# Nanobody changes against a bacterial DNA polymerase beta-like N-terminal domain

The nanobody covered a mostly helical surface on its target, a bacterial DNA polymerase beta-like N-terminal domain-containing protein. The patch joined a short polar loop, a helix bearing aromatic and basic side chains, and the acidic start of another helix. None of these binders was made or assayed: their structures and binding effects are computed predictions.

Target sequence: MKNSEIAKVFQDIADLLELKGENLFKIRAYQKAARSIEYLPVEVEQLLAENRLKEVPGVGEAITKKLTELLTTGHLDYYEKLKAEFPERKL

Starting nanobody: QVQLVESGGGLVQAGGSLRLSCAASGFTISGYLMAWYRQAPGKQRELVAAIPTDGETDYADFVKGRFTISRGNAKNTVYLQMNSLSVEDTAVYYCATWSMSDLAAGPKYWGQGTQVTVSS

The two are predicted to dock like this:
């Protein structure tokens, strides 16, 4: 999975949380992670393989778990459930 | 033994006011983001207000101008002043606590809630 594709997933999560009216501080956490991944000079999959995801600015424990799930399974349950709440919304 | 205990709920007429309290024990609230959520029957739990350790509060769009979240750090308590209540505000109100170090995780601890019922 390319960094731009991963970054889009986390930006989509931030956008869906905003539509849901979630806490602004949580929304900003996902926006920061998306931005950091987008501009990362190395592939996120490489950092995962090297156990170095904590080096990415804005990537704490919760987002590390989500990145690991997404990259090892090709699926992120949190993202799919969040999308299901807005089946006819544009992202 | 972290505990959040909400109080101050009850029955109130439309246009009335209530003040909710959330007393914390087992930790000091000064180090945490504190929030109020609510859940009406058949609906998902939704943000009402959030107050970070410092800086500006966040309010849901439906709340602007009617509710005020505040901290009483000396009493280890968070408050929600609710004014101009309407029937649509009827819900169980929950206090929640959030680690400032992992905001993406969401709330770590929840209170058991206090019922607010607004009659017309």
């Amino acid at each position: 999975m390319k960094n731009s594709e991963i970054a889009k997933v986390f930006q989509d999560i931030a956008d869906l949380l905003e539509l849901k009216g979630e806490n602004l501080f949580k929304i900003r956490a996902y926006q920061k992670a998306a931005r950091s991944i987008e501009y990362l000079p190395v592939e996120v999959e490489q950092l995962l393989a090297e156990n170095r995801l904590k080096e990415v600015p804005g990537v704490g424990e919760a987002i590390t778990k989500k990145l690991t799930e997404l990259l090892t399974t090709g699926h992120l349950d949190y993202y799919e459930k969040l999308k299901a709440e807005f089946p006819e919304r544009k992202l | 033994q972290v505990q959040l205990v909400e109080s101050g709920g009850g029955l109130v007429q439309a246009g009335g006011s209530l003040r909710l309290s959330c007393a914390a024990s087992g930790f000091t609230i000064s180090g945490y983001l504190m929030a109020w959520y609510r859940q009406a029957p058949g609906k998902q739990r939704e943000l009402v207000a959030a107050i970070p350790t410092d800086g500006e509060t966040d309010y849901a769009d439906f709340v602007k101008g009617r509710f005020t979240i505040s901290r009483g750090n000396a009493k280890n308590t968070v408050y929600l002043q609710m004014n101009s209540l309407s029937v649509e505000d009827t819900a169980v109100y929950y206090c929640a606590t959030w680690s400032m170090s992992d905001l993406a995780a969401g709330p770590k601890y929840w209170g058991q809630g206090t019922q607010v019922t607004v009659s017309s």

Numbering is sequential along each chain, not by an antibody scheme. Initially, binder Leu33, Ala50, Pro52, Asp58 and Leu103 surrounded target Phe25, while framework Tyr37 and Leu47 met target Glu22 and Asn23. CDR3 also reached target Lys26, Tyr30 and Glu61 to Ile63. Each mutant was built from and compared with the reference, the best design up to that point.

## p.Trp98Glu and p.Asp102Phe

The CDR3 changes p.Trp98Glu and p.Asp102Phe had a strongly negative predicted effect. Binder Trp98 had rested against target Asn23 and Lys26, and binder Asp102 had hydrogen-bonded to the backbone of target Ala62. The mutant could not be placed reliably, so its contacts were unknown.

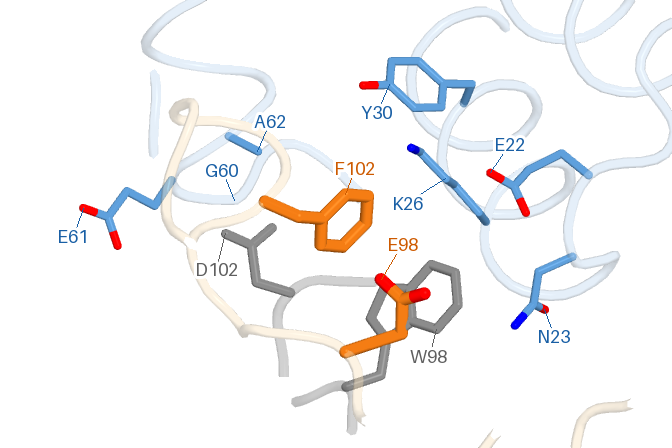
Binder p.Asp102Phe and p.Trp98Glu are overlaid on the reference pose, with old side chains gray, new ones orange, and target residues including Asn23, Lys26 and Glu61 blue. Only one of the repeated predictions is pictured each time, with dashes for its possible hydrogen bonds; the text counts only contacts that most of the models share.

## p.Leu33Ile, p.Trp98Phe, p.Ser101Asp and p.Ala104Gly

Combining p.Leu33Ile, p.Trp98Phe, p.Ser101Asp and p.Ala104Gly gave a mutant that ranked far lower. Binder Ile33 still met target Phe25, but binder Phe98 held only target Asn23, and the new aspartate merely grazed target Gly60. Glycine at 104 gave up alanine's packing against target Tyr30 and Ile63 and its backbone hydrogen bond to Tyr30. Losing that methyl group may have mattered, though no change was isolated.

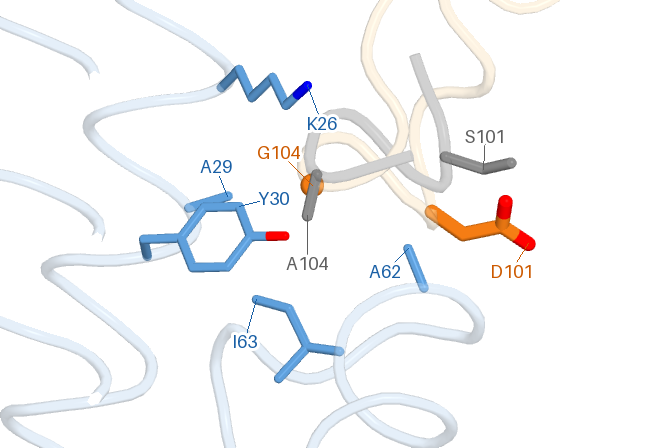
Binder p.Ala104Gly and p.Ser101Asp appear with target Tyr30, Ala62 and Ile63.

## p.Glu56Ile, p.Asp58Tyr, p.Asp102Ile and p.Gly106Ala

With p.Glu56Ile, p.Asp58Tyr, p.Asp102Ile and p.Gly106Ala, the nanobody came out far behind in the prediction. Three carboxylates disappeared, including those of binder Asp58 and Asp102, which had bonded to the target backbone at Leu24 and Ala62. No dependable binding arrangement emerged to show which loss counted.

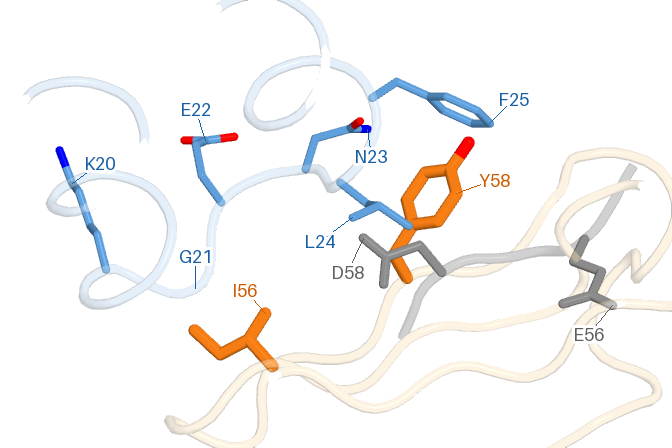
Binder p.Asp58Tyr and p.Glu56Ile are shown with target Lys20 through Phe25.

## p.Trp98Asn and p.Asp102Tyr

The pair p.Trp98Asn and p.Asp102Tyr was computed to be highly unfavorable. It removed the ring lying against target Asn23 and Lys26 and the carboxylate bonded to target Ala62. The mutant's placement was too uncertain to reveal any replacement contacts.

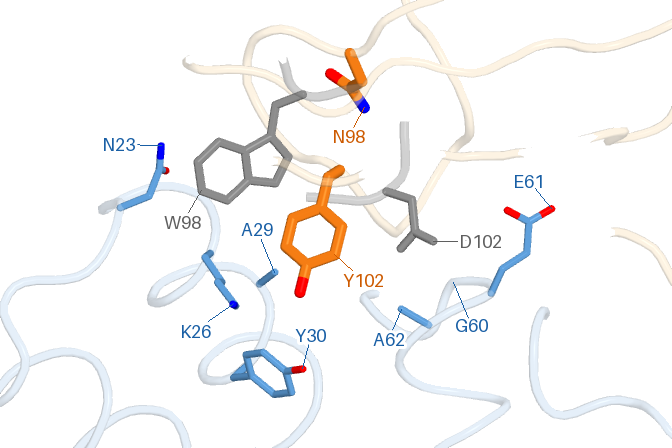
Target Asn23, Lys26, Glu61 and Ala62 accompany binder p.Asp102Tyr and p.Trp98Asn.

## p.Gly31Asn and p.Leu33Val

The CDR1 changes p.Gly31Asn and p.Leu33Val had a positive predicted effect, and both entered the reference. Binder position 31 made no lasting target contact before or after, and the shorter Val33 only brushed target Phe25. Binder Asp102 gained a hydrogen bond to the backbone of target Glu61, while binder Ala104 lost its bond to target Tyr30. These contacts did not explain the gain.

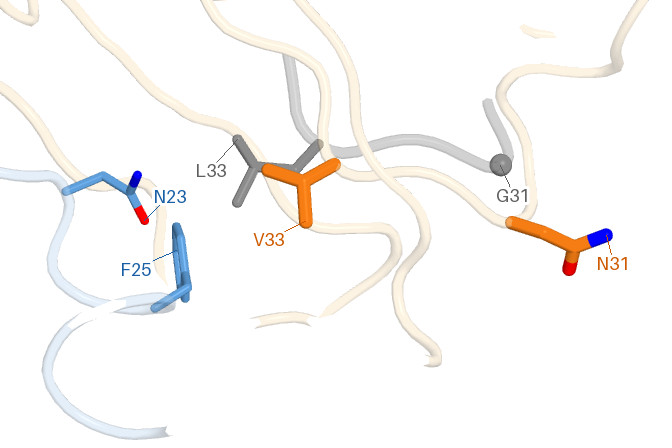
Binder p.Leu33Val and p.Gly31Asn appear with target Asn23 and Phe25.

## p.Asp58Tyr

On its own, p.Asp58Tyr in CDR2 ranked lower. Tyrosine preserved the packing against target Leu24 and Phe25 but not the hydrogen bond to the Leu24 backbone. Binder Tyr37 also lost its bonds to target Glu22 and Asn23, suggesting that the polar contacts along this loop had been disturbed.

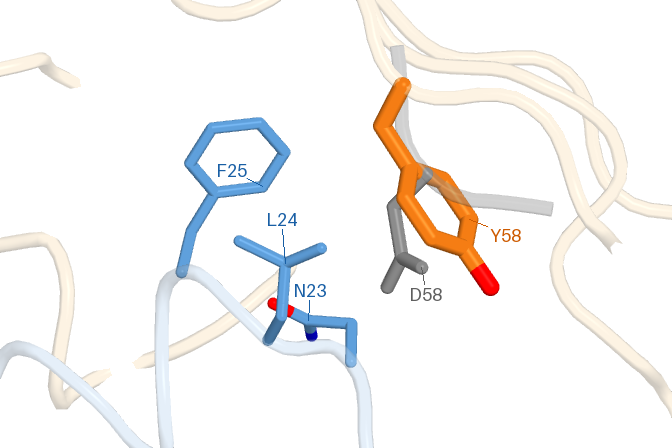
Binder p.Asp58Tyr is drawn with target Asn23, Leu24 and Phe25.

## p.Pro52Ala

The CDR2 change p.Pro52Ala came out ahead in the prediction and was carried forward. Like proline, alanine lay against target Phe25. Binder Val33 and Glu56 now packed against that ring too, although binder Leu103 no longer did. A smaller, less constrained residue may have let its neighbors settle closer.

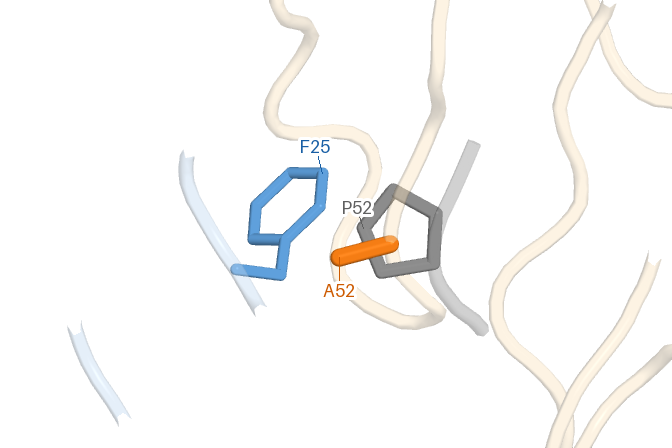
Binder p.Pro52Ala is shown beside target Phe25.

## p.Val33Leu, p.Thr53Ser, p.Trp98Phe and p.Gly106Glu

Together, p.Val33Leu, p.Thr53Ser, p.Trp98Phe and p.Gly106Glu were computed to be favorable, and all four joined the reference. In CDR3, Glu106 formed a salt bridge with target Lys26, which glycine had only skimmed. Binder Phe98 touched target Asn23 more lightly than tryptophan had. The restored Leu33 kept contact with target Phe25, and binder position 53 still had no steady partner.

Elsewhere, binder Tyr37 gained packing against target Glu22, binder Leu103 returned to target Phe25, and binder Ala104 recovered its bond to target Tyr30. The new charge pair plausibly contributed, but its share could not be separated.

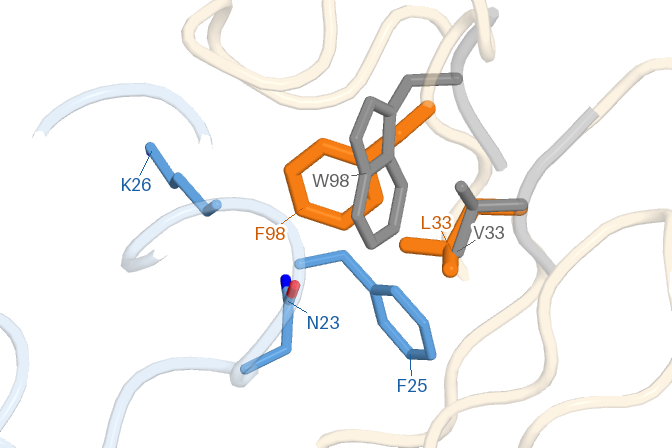
Binder p.Val33Leu and p.Trp98Phe appear with target Asn23, Phe25 and Lys26.

## p.Asp102Gly

The single change p.Asp102Gly ranked far lower and left no trustworthy model of the complex. Aspartate had packed against target Glu61 and Ala62 and bonded to the Ala62 backbone. Exposed backbone amides at the start of a helix often suit a carboxylate, which may have outweighed repulsion from target Glu61. The earlier mutants lacking this acid were consistent with that reading.

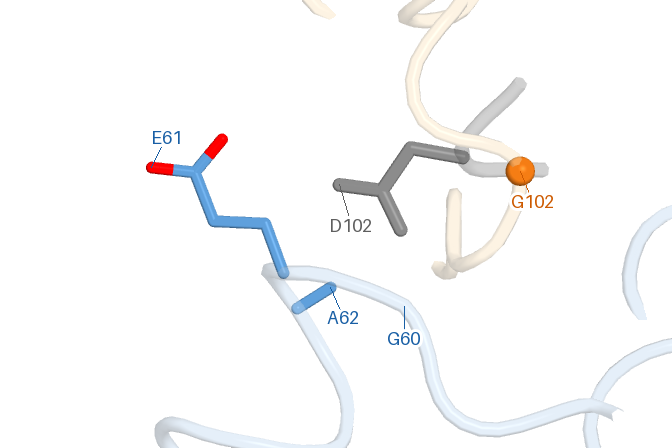
Binder p.Asp102Gly is overlaid on the reference pose beside target Gly60, Glu61 and Ala62.

## p.Leu33Tyr

For p.Leu33Tyr, the predicted effect was strongly negative. Tyrosine still met target Phe25, and binder Asp58 gained contact with that ring, but binder Leu103 lost it. Binder Tyr37 also stopped packing against target Glu22. The larger side chain probably crowded the cluster around the target ring.

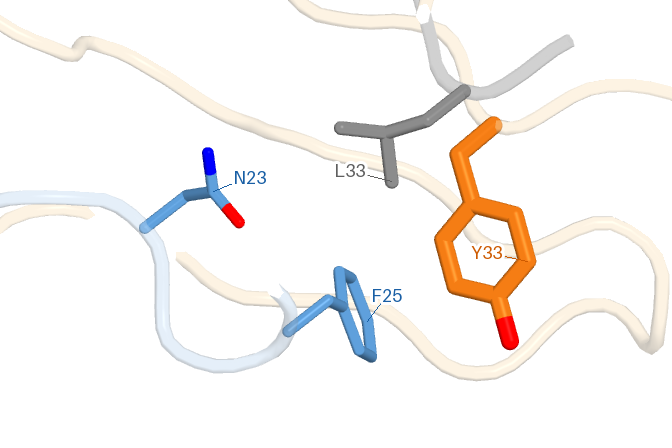
Target Asn23 and Phe25 are drawn with binder p.Leu33Tyr.

## p.Ala104Asp

The p.Ala104Asp mutant fell far behind in the prediction. Aspartate retained alanine's contacts with target Tyr30 and Ile63, adding packing against target Ala62 and a hydrogen bond to the Ile63 backbone. Binder Tyr37 lost its packing against target Glu22. The contacts alone hardly explained the drop; burying a charge beside hydrophobic residues may have cost more than the bond repaid.

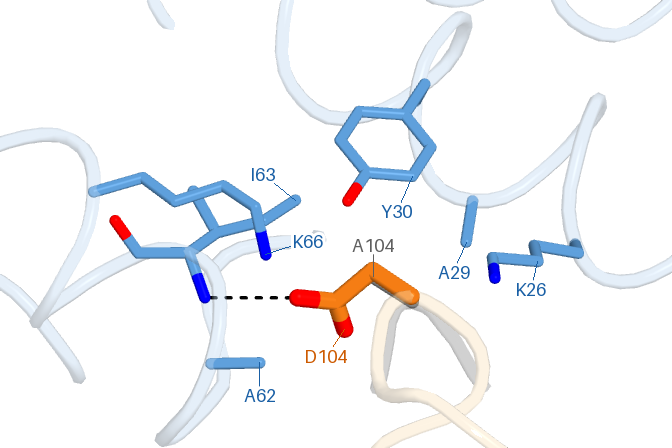
Binder p.Ala104Asp appears with target Tyr30, Ala62, Ile63 and Lys66.

## p.Phe98Trp and p.Glu106Gly

The reversions p.Phe98Trp and p.Glu106Gly were computed to be very unfavorable. Tryptophan regained firmer contact with target Asn23, but glycine could not maintain the salt bridge to target Lys26. This supported binder Phe98 and Glu106 as a pair, without distinguishing their contributions.

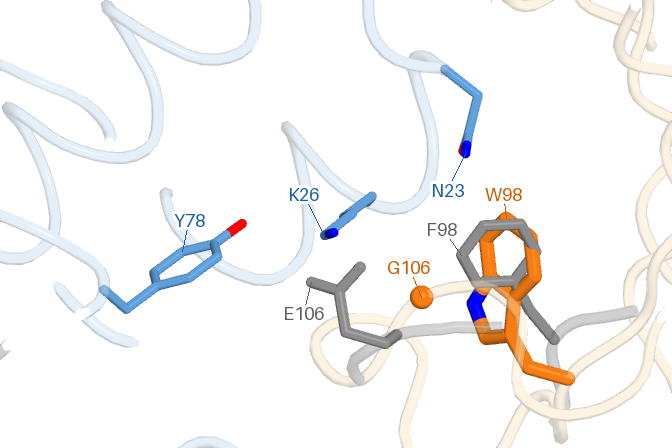
Binder p.Phe98Trp and p.Glu106Gly are shown with target Asn23, Lys26 and Tyr78.

## p.Asp58Ile

The predicted effect of p.Asp58Ile was negative. Isoleucine extended the packing from target Leu24 to Asn23 and Phe25, but its side chain could not hydrogen-bond to the Leu24 backbone. As with tyrosine here, nonpolar contact seemed a poor substitute for that bond.

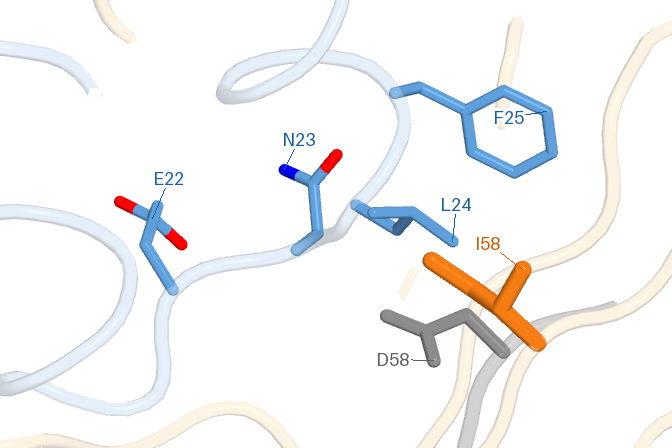
Binder p.Asp58Ile is drawn with target Glu22 through Phe25.

## p.Leu103Phe

With p.Leu103Phe, the nanobody ranked lower. Both side chains reached target Phe25, but neighboring binder Asp102 lost its packing against target Glu61 and Ala62. The rigid ring may have shifted this stretch of CDR3.

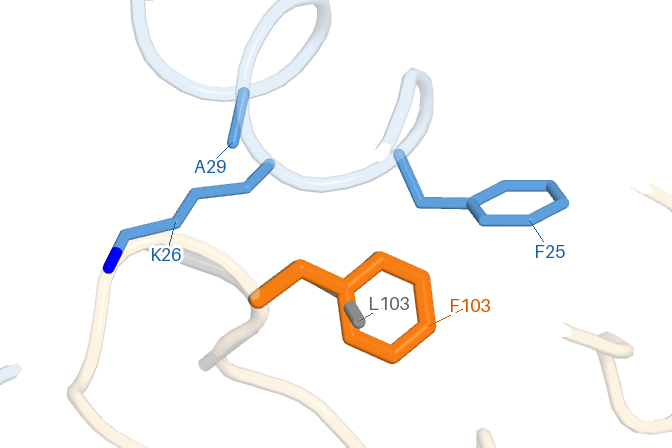
Binder p.Leu103Phe appears with target Phe25, Lys26 and Ala29.

## p.Ala52Ser

The p.Ala52Ser mutant came out about level in the prediction, and the reference kept alanine. Serine also lay against target Phe25, suggesting that either small side chain fitted. A new hydrogen bond between binder Gln44 and target Glu85 brought no evident advantage.

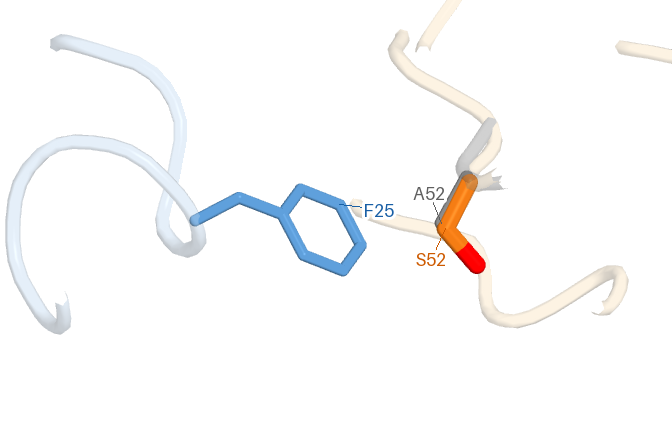
Target Phe25 is shown beside binder p.Ala52Ser.

## p.Asp102Glu

The change p.Asp102Glu was computed to be roughly neutral and was not adopted. Glutamate kept the bond to the target backbone at Ala62, added one at Glu61, and shifted its packing toward target Gly60. It remained near the like charge of target Glu61. The carboxylate apparently mattered more than the side chain's exact length.

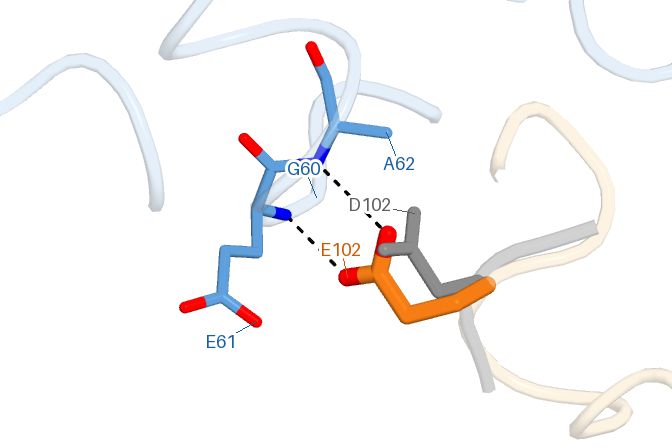
Binder p.Asp102Glu appears with target Gly60, Glu61 and Ala62.

## The resulting design and the target's preferences

The best design overall carried p.Gly31Asn, p.Pro52Ala, p.Thr53Ser, p.Trp98Phe and p.Gly106Glu. It ranked far higher than the start, and its confidently predicted interface also included a salt bridge from binder Glu56 to target Arg28.

Final nanobody: QVQLVESGGGLVQAGGSLRLSCAASGFTISNYLMAWYRQAPGKQRELVAAIASDGETDYADFVKGRFTISRGNAKNTVYLQMNSLSVEDTAVYYCATFSMSDLAAEPKYWGQGTQVTVSS

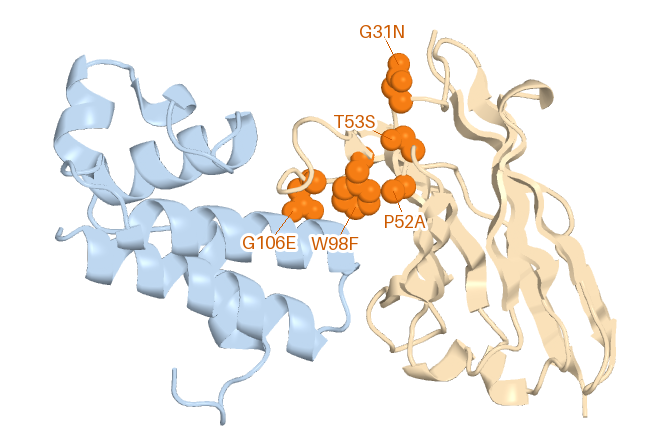
The whole final complex shows the target in pale blue and the binder in pale orange, with side chains that differ from the start as orange spheres.

The predictions favored enclosing target Phe25 with modest binder side chains: leucine at 33 and 103, and alanine or serine at 52. They favored hydrogen bonds to the target backbone from aspartate at binder position 58 and either acid at 102. Alanine suited binder position 104, against target Tyr30 and Ile63, while binder Phe98 and Glu106 together suited target Asn23 and Lys26. Framework Tyr37 and Leu47 covered the target's polar loop but were never varied.

In the binder, the predictions argued against tyrosine at 33, phenylalanine at 103, bulky uncharged residues at 58, aspartate at 104, and loss of the carboxylate at 102.